Researcher: A cysteine in a loop marks the site on our target, a 4Fe-4S dicluster domain-containing protein from Rikenellaceae. The binder is a nanobody, numbered sequentially rather than by an antibody scheme.

The target sequence is MSRKQTEFVKLVSRLCEACWECIPACPRQVIGRVIFPGHRHVVFRYADRCVGCGTCVQACRLHVFRWISQPQKPVR

The starting nanobody is QVQLVESGGGLVQAGGSLRLSCAASGSISNIYVMGWYRQAPGKERELVAAINSYGGTKYADSVKGRFTISRDNAKNTVYLQMNSLKPEDTAVYYCNFMEVRRYGYRYELYDYWGKGTPVTVSS

Predicted structure:
């Protein structure tokens, strides 16, 4: 499983300031944390659970999470 | 109270097709994701297909090319077209709606689940 990407979103771990607010915001519990010397950021621990809701993209003001493809208009 | 009403399940021969439908009753808005899960006896529930509000889709590897998910937002309805059915597709199929309600900068997330519709594929 990719630690940096799901089918819908990617993450840029170096932008993460380790506030951890995105972890409870994910309704499918996709996001985990890495805490080692020099490494304090989020990862996708269970990337296969992602369904593309986009709450992580909306929740992170540091733009750690980004759509892999630019979203079109919402489906009607 | 929101209730999800599933239809379209049943018994079908291998190689056949079924179309599942699931509609929300009650007041529901801002459905970010609609999806289908399935559970065979003795196995864990697995994601079959999901479709988000931008039309992005995800399928289990075992159903790619055979199943198609679609949604009708005006009717709050999700569909699963299941073609080329195999005995291993036998399961109870559950629809799932993820509603997101926004209150300023806060979000509340609600998952609604159907009661399930059985699908049996005979060889």
């Amino acid at each position: 499983m990719s630690r940096k990407q799901t089918e819908f979103v990617k993450l840029v771990s170096r932008l993460c300031e380790a506030c951890w607010e995105c972890i409870p915001a994910c309704p499918r519990q996709v996001i985990g944390r890495v805490i080692f010397p020099g490494h304090r950021h989020v990862v996708f621990r269970y990337a296969d659970r992602c369904v593309g809701c986009g709450t992580c993209v909306q929740a992170c003001r540091l733009h750690v999470f980004r759509w892999i493809s630019q979203p079109q208009k919402p489906v009607r | 109270q929101v209730q999800l009403v599933e239809s379209g399940g049943g018994l079908v021969q291998a190689g056949g097709s079924l179309r599942l439908s699931c509609a929300a009753s009650g007041s529901i808005s801002n459905i970010y994701v609609m999806g289908w899960y399935r559970q065979a006896p003795g196995k864990e529930r697995e994601l079959v297909a999901a479709i988000n509000s931008y039309g992005g889709t995800k399928y289990a590897d075992s159903v790619k090319g055979r199943f198609t998910i679609s949604r009708d937002n005006a009717k709050n309805t999700v569909y699963l077209q299941m073609n080329s059915l195999k005995p291993e597709d036998t399961a109870v199929y559950y629809c799932n709606f993820m509603e997101v309600r926004r209150y300023g900068y806060r979000y509340e997330l609600y998952d609604y689940w159907g009661k399930g519709t059985p699908v049996t594929v005979s060889s």

Modeller: That cysteine is the target's Cys53. The nanobody's CDR1 and CDR3 meet it, while CDR2 reaches the target's Glu7 and its tail, from Pro71 onward. Every structure and outcome here is computed, and none is confirmed by experiment. The baseline is the best design so far, initially the starting one.

Researcher: What happens with Val33→Asn, Ser53→Lys, Lys58→Ala and Met98→Val, spread across the three CDRs?

Modeller: Together they are predicted to diminish binding greatly, leaving no reliable pose. In the baseline, Val33 and Met98 cover target Cys53, Ser53 bonds to the backbone of target Val75, and Lys58 pairs with target Glu7. No single substitution can be blamed.

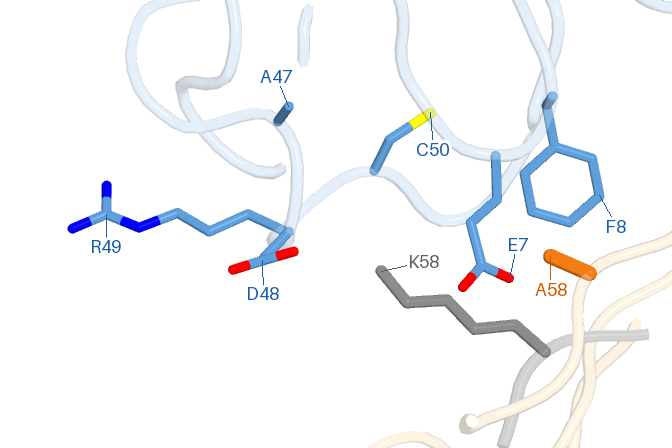
Lys58→Ala near target Glu7, Phe8 and Asp48, with the old side chain gray, the new one orange and target residues blue. In every panel, a dashed line is a polar contact in that particular model; the description keeps to bonds found in a majority of the models.

Researcher: And Thr57→Ser, in CDR2?

Modeller: Predicted binding is essentially unchanged. Either side chain only grazes target Phe8, so the missing methyl probably has little to do. The baseline stays.

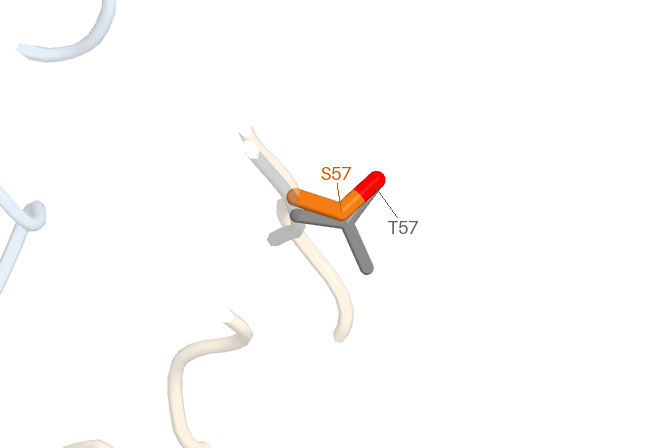
Thr57→Ser, with no target residue near enough to draw.

Researcher: What about Tyr54→Ser, in the same loop?

Modeller: This is predicted to diminish binding sharply. Tyr54 lies against target Pro71 and Pro74, and with serine the complex cannot be placed with confidence. Aromatic rings stack well on prolines, and serine presumably keeps too little of that surface.

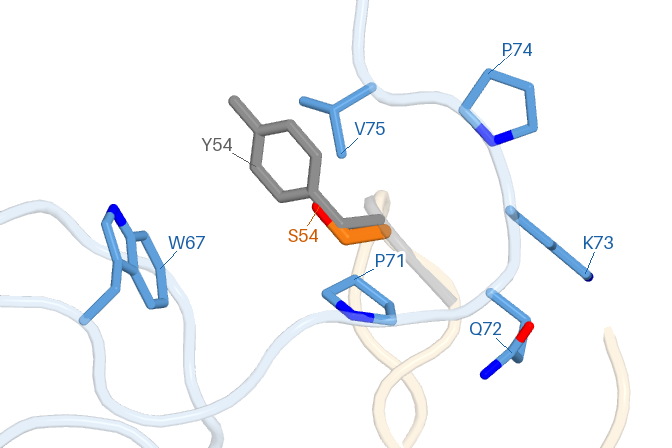
Tyr54→Ser beside target Trp67, Pro71 and Pro74.

Researcher: Suppose Asn52→His in CDR2 comes with Asn96→Tyr, Met98→Ser and Leu109→Ile in CDR3.

Modeller: That design is predicted to diminish binding heavily, and its pose is uncertain. It alters Asn52's hydrogen bond to the target Gly52 backbone, Asn96's to target Arg28, and both side chains resting on target Pro27. Any of these could matter.

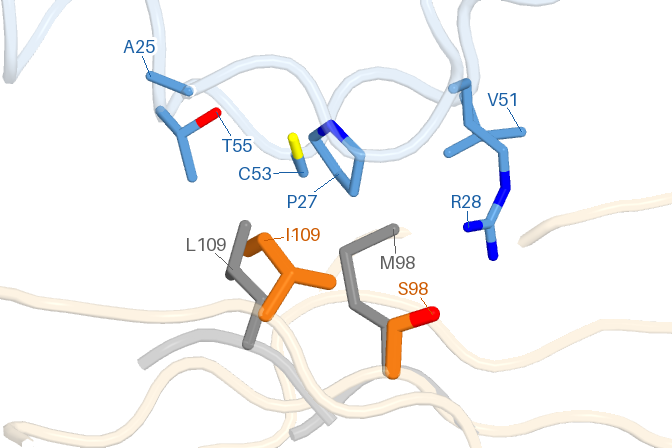
Leu109→Ile and Met98→Ser laid onto the baseline pose, near target Pro27 and Cys53.

Researcher: How do Tyr54→Ala, Met98→Glu, Tyr107→Asn and Asp111→Leu fare?

Modeller: They are predicted to diminish binding severely, with no dependable pose. The design gives up the ring on the target's prolines and Asp111's salt bridge to target Arg28, and puts a charge where Met98 meets nonpolar surface. Losing the ring may be enough, judging by serine.

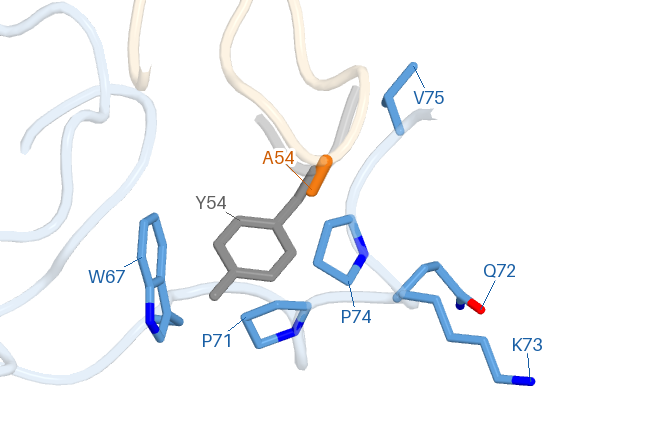
Tyr54→Ala laid onto the baseline pose, near target Pro71 and Pro74.

Researcher: What does Lys58→Phe do alone in CDR2?

Modeller: Phenylalanine is predicted to diminish binding greatly, and no convincing complex forms. Lys58 lies along target Glu7 and Phe8, pairs with the glutamate, and hydrogen-bonds to the backbone of target Asp48 and Cys50. A rigid ring may be too bulky for this polar spot.

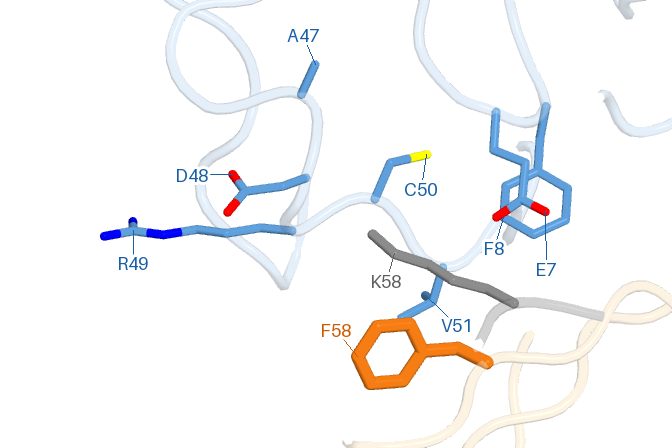
Lys58→Phe near target Glu7, Phe8, Asp48 and Cys50.

Researcher: And Lys58→Arg?

Modeller: It too is predicted to diminish binding, though less steeply. Arginine keeps both backbone bonds and adds contact with target Asp48, but loses the salt bridge to Glu7. Its broader tip may fit less well, despite the same charge.

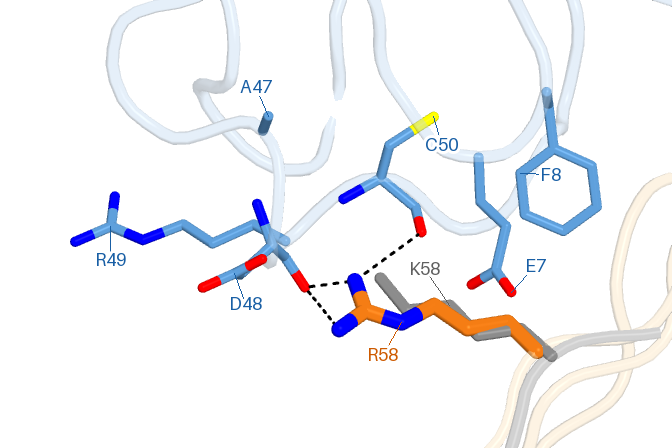
Lys58→Arg near target Glu7, Asp48 and Cys50.

Researcher: Take Ser53→Leu and Tyr54→Glu in CDR2, with Asn96→Asp and Tyr107→Arg in CDR3.

Modeller: The set is predicted to diminish binding. Asp96 gains a salt bridge to target Arg28, and Arg107 a hydrogen bond to target Gln58. But Leu53 loses the backbone bond to target Val75, and Glu54 only brushes target Trp67 and Pro71. The looser hold on the tail seems to outweigh the gains.

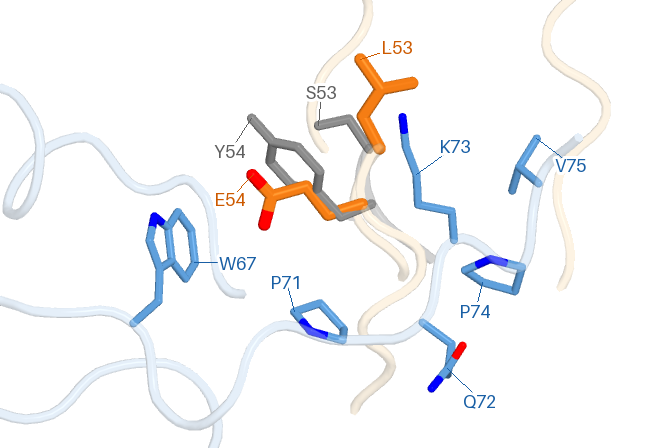
Tyr54→Glu and Ser53→Leu near target Pro71, Pro74 and Val75.

Researcher: What comes of Thr57→Ile?

Modeller: Binding is predicted to stay about level. Like threonine and serine, isoleucine hardly reaches target Phe8, which suggests a tolerant position at the rim. It is not carried forward.

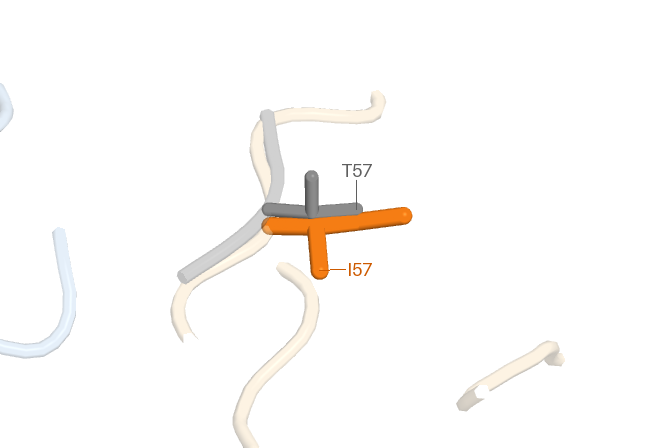
Thr57→Ile, with no target residue close enough to show.

Researcher: And Ser53→Val?

Modeller: The prediction shows no real change in binding. Valine keeps the backbone bond to target Val75 and adds contact with Pro74, while the nanobody's Tyr32 slips off target Cys53 and Thr55. These may cancel, and serine stays.

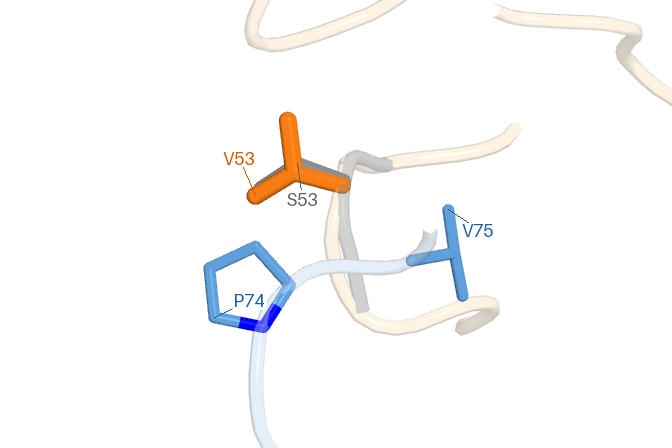
Ser53→Val beside target Pro74 and Val75.

Researcher: What of Val33→Ser in CDR1, with Ala50→Ile, Ser53→Glu and Lys58→Gly in CDR2?

Modeller: Combined, they are predicted to diminish binding drastically, and the pose becomes unreliable. Val33 and Ala50 both sit against target Val51. Making one polar and the other larger could spoil that fit, but the substitutions at 53 and 58 cloud the cause.

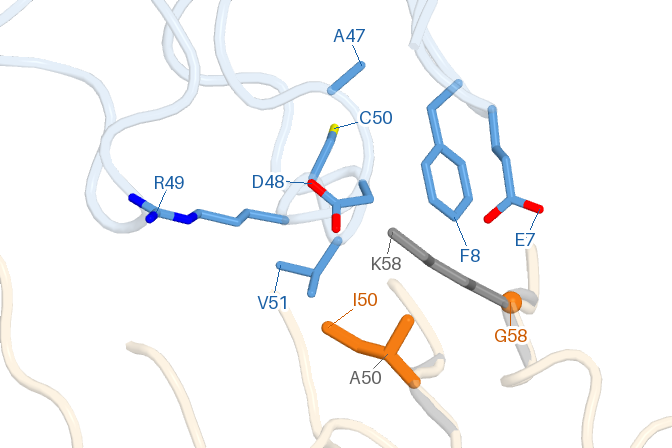
Lys58→Gly and Ala50→Ile laid onto the baseline pose, near target Glu7, Phe8 and Val51.

Researcher: How about Asn52→Asp?

Modeller: Aspartate is predicted to diminish binding sharply, leaving no trustworthy pose. Asn52 hydrogen-bonds to the backbone of target Gly52. Aspartate has nearly the same shape, but it is charged and its side chain cannot donate a hydrogen bond, so the neutral amide is probably what counts.

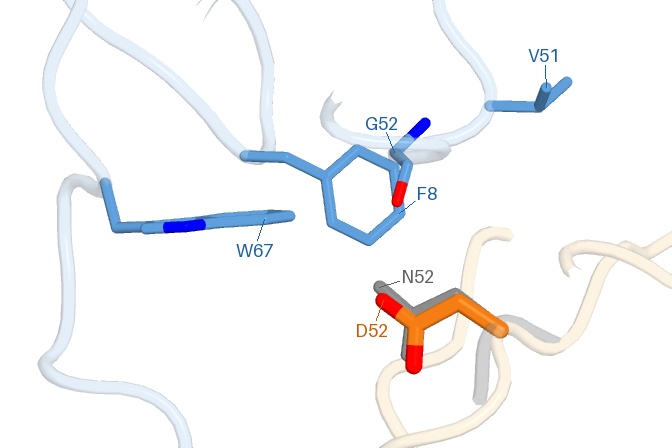
Asn52→Asp laid onto the baseline pose, near target Val51, Gly52 and Trp67.

Researcher: What does Ser53→Arg give?

Modeller: It is predicted to boost binding, and becomes the baseline. Arginine keeps the backbone bond to target Val75 and lies against Pro74, while the nanobody's Tyr54 gains contact with target Lys73. Valine also reached Pro74 without benefit, so the contacts explain the gain only partly.

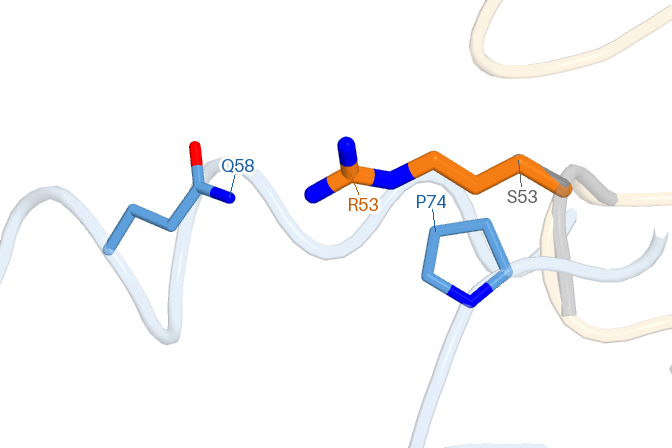
Ser53→Arg with target Gln58 and Pro74.

Researcher: And Val33→Ile, in CDR1?

Modeller: One extra carbon is predicted to diminish binding greatly. Isoleucine still touches target Val51 and Cys53, and adds Pro27. Yet the nanobody's Lys58 comes away from target Glu7 and Phe8, and Met98 from Cys53. I infer that this spot is already full, and extra bulk shifts the surrounding interface.

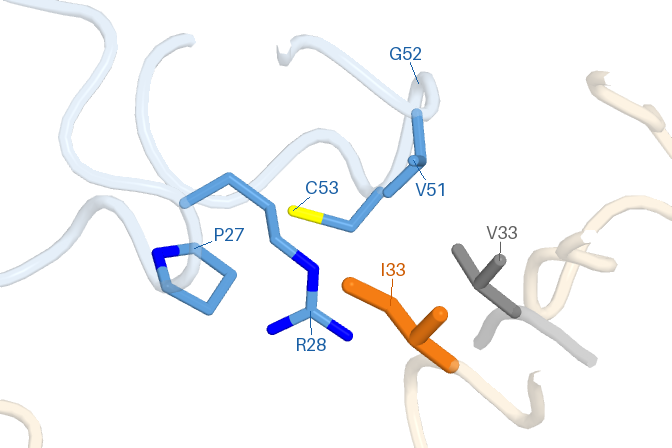
Val33→Ile among target Pro27, Val51 and Cys53.

Researcher: Consider Asn52→Leu, Gly55→Ala and Gly56→Asp in CDR2, plus Arg102→Gln in CDR3.

Modeller: These are predicted to diminish binding severely, with no credible pose. The glycines and Arg102 only skim the target, so losing Asn52's bond to target Gly52 is the obvious suspect. Replacing glycines could also strain the loop.

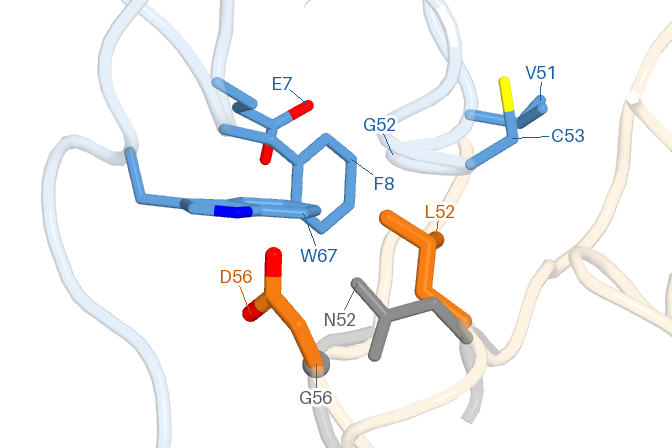
Asn52→Leu and Gly56→Asp laid onto the baseline pose, near target Phe8, Gly52 and Trp67.

Researcher: What happens with Met98→Leu, in CDR3?

Modeller: Leucine is predicted to boost binding, so it joins Arg53 in the baseline. It touches target Pro27 and Cys53 just as methionine does, so the contacts do not explain the gain. A less flexible hydrophobic side chain may settle there at lower cost.

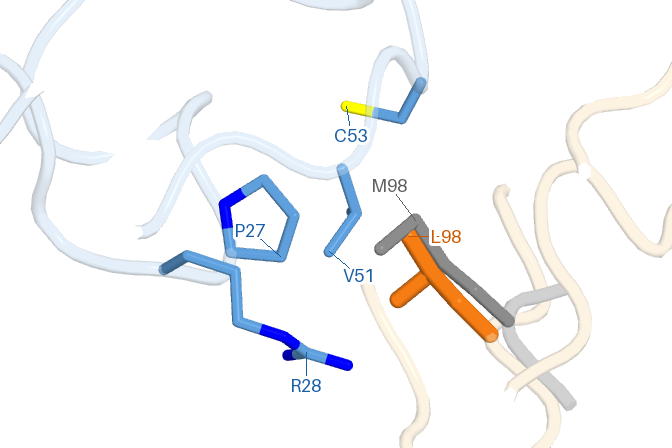
Met98→Leu near target Pro27, Val51 and Cys53.

Researcher: And Tyr107→Arg by itself?

Modeller: It is predicted to leave binding much as it is. In this baseline, Tyr107 rests on target Gln58 and Ala59 and bonds to the Gln58 backbone. Arginine loses that bond and lies on target Thr55 and Gln58 instead, apparently an even trade. Tyrosine stays.

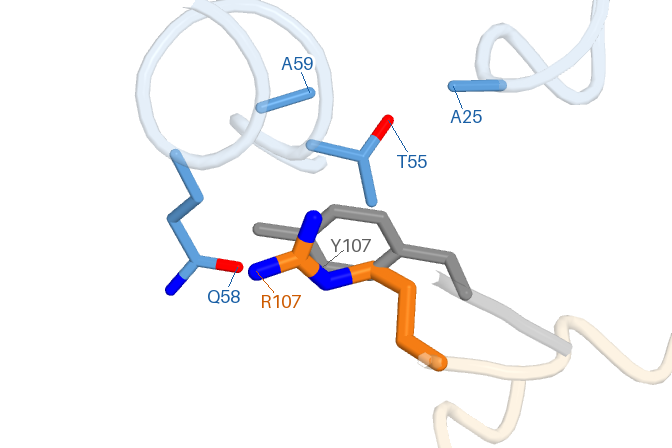
Tyr107→Arg near target Thr55, Gln58 and Ala59.

Researcher: How does a design with Tyr32→Asn, Lys58→Ala, Glu99→Asn and Leu109→Phe compare?

Modeller: It is predicted to boost binding, and all four enter the baseline. Asn32 gives up tyrosine's contacts with target Thr55 and Gln58 but bonds to the Cys53 backbone. Phe109 covers target Ala25 and Pro27 as leucine does, and adds Cys26. Position 99 makes no lasting contact either way.

Ala58 loses lysine's backbone bonds but still touches target Glu7 and Phe8, while framework Lys64 now pairs with Glu7. So lysine at 58 is dispensable in this setting, although no one substitution can claim the gain.

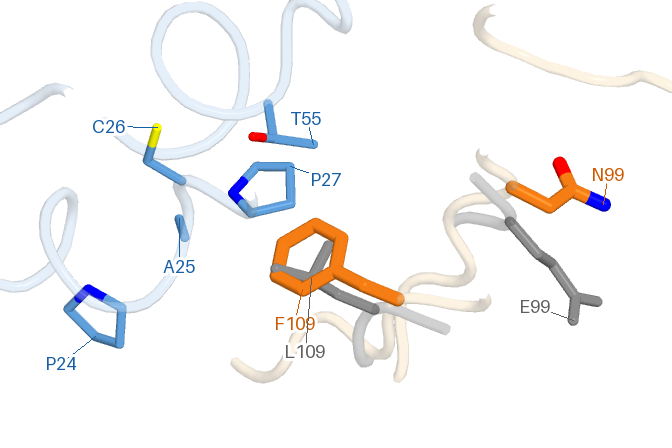
Leu109→Phe and Glu99→Asn, with target Ala25, Cys26, Pro27 and Thr55.

Researcher: What about Asn52→Leu alone?

Modeller: Leucine is predicted to diminish binding greatly, and no dependable pose remains. It is close to asparagine in size but cannot hydrogen-bond to the target Gly52 backbone. Along with the aspartate result, that points to a need for the amide.

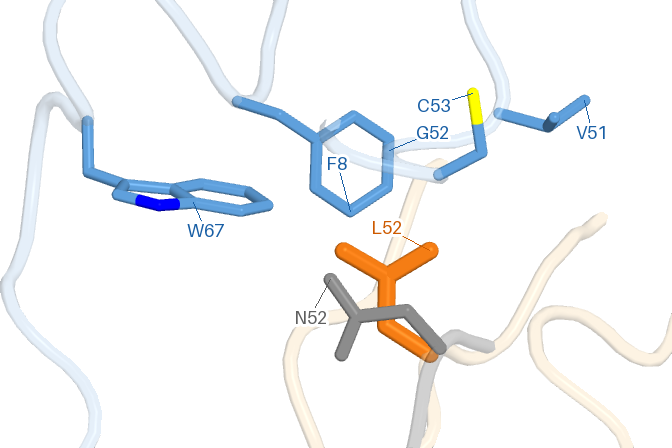
Asn52→Leu laid onto the baseline pose, near target Val51, Gly52 and Cys53.

Researcher: Which design is best overall?

Modeller: The one carrying Tyr32→Asn, Ser53→Arg, Lys58→Ala, Met98→Leu, Glu99→Asn and Leu109→Phe. These are predicted to boost binding greatly over the start, with a confidently modelled interface.

Its sequence is QVQLVESGGGLVQAGGSLRLSCAASGSISNINVMGWYRQAPGKERELVAAINRYGGTAYADSVKGRFTISRDNAKNTVYLQMNSLKPEDTAVYYCNFLNVRRYGYRYEFYDYWGKGTPVTVSS

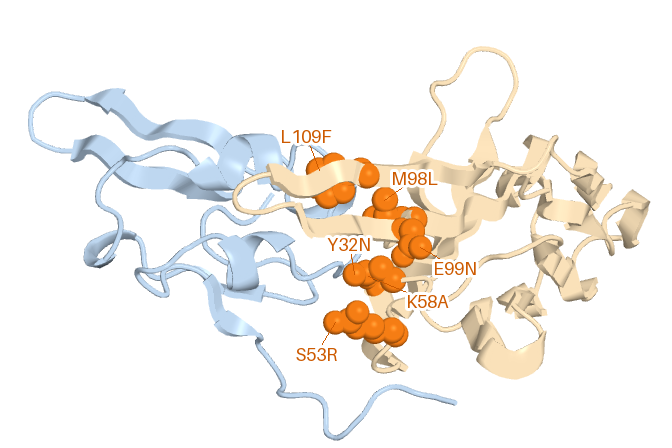
The final complex, with the target pale blue, the nanobody pale orange and the changed side chains as orange spheres.

Researcher: So what does this target want from a binder?

Modeller: The predictions favor a closely fitted nonpolar patch: Val33 and Ala50 on target Val51, and Leu98 and Phe109 on target Pro27. They favor amides that bond to exposed target backbone, above all Asn52 at Gly52, with Asn32 at Cys53. The target's tail suits an aromatic Tyr54 against its prolines, and Arg53 with its backbone bonded to Val75.

Around the edge, target Arg28 takes Asp111, Asn96 and Tyr37 as partners, and target Glu7 takes Lys64, though none of these is tested alone. Positions 57 and 107 appear tolerant. The predictions argue against extra bulk at 33, aspartate or leucine at 52, a small side chain at 54, and phenylalanine or arginine at 58.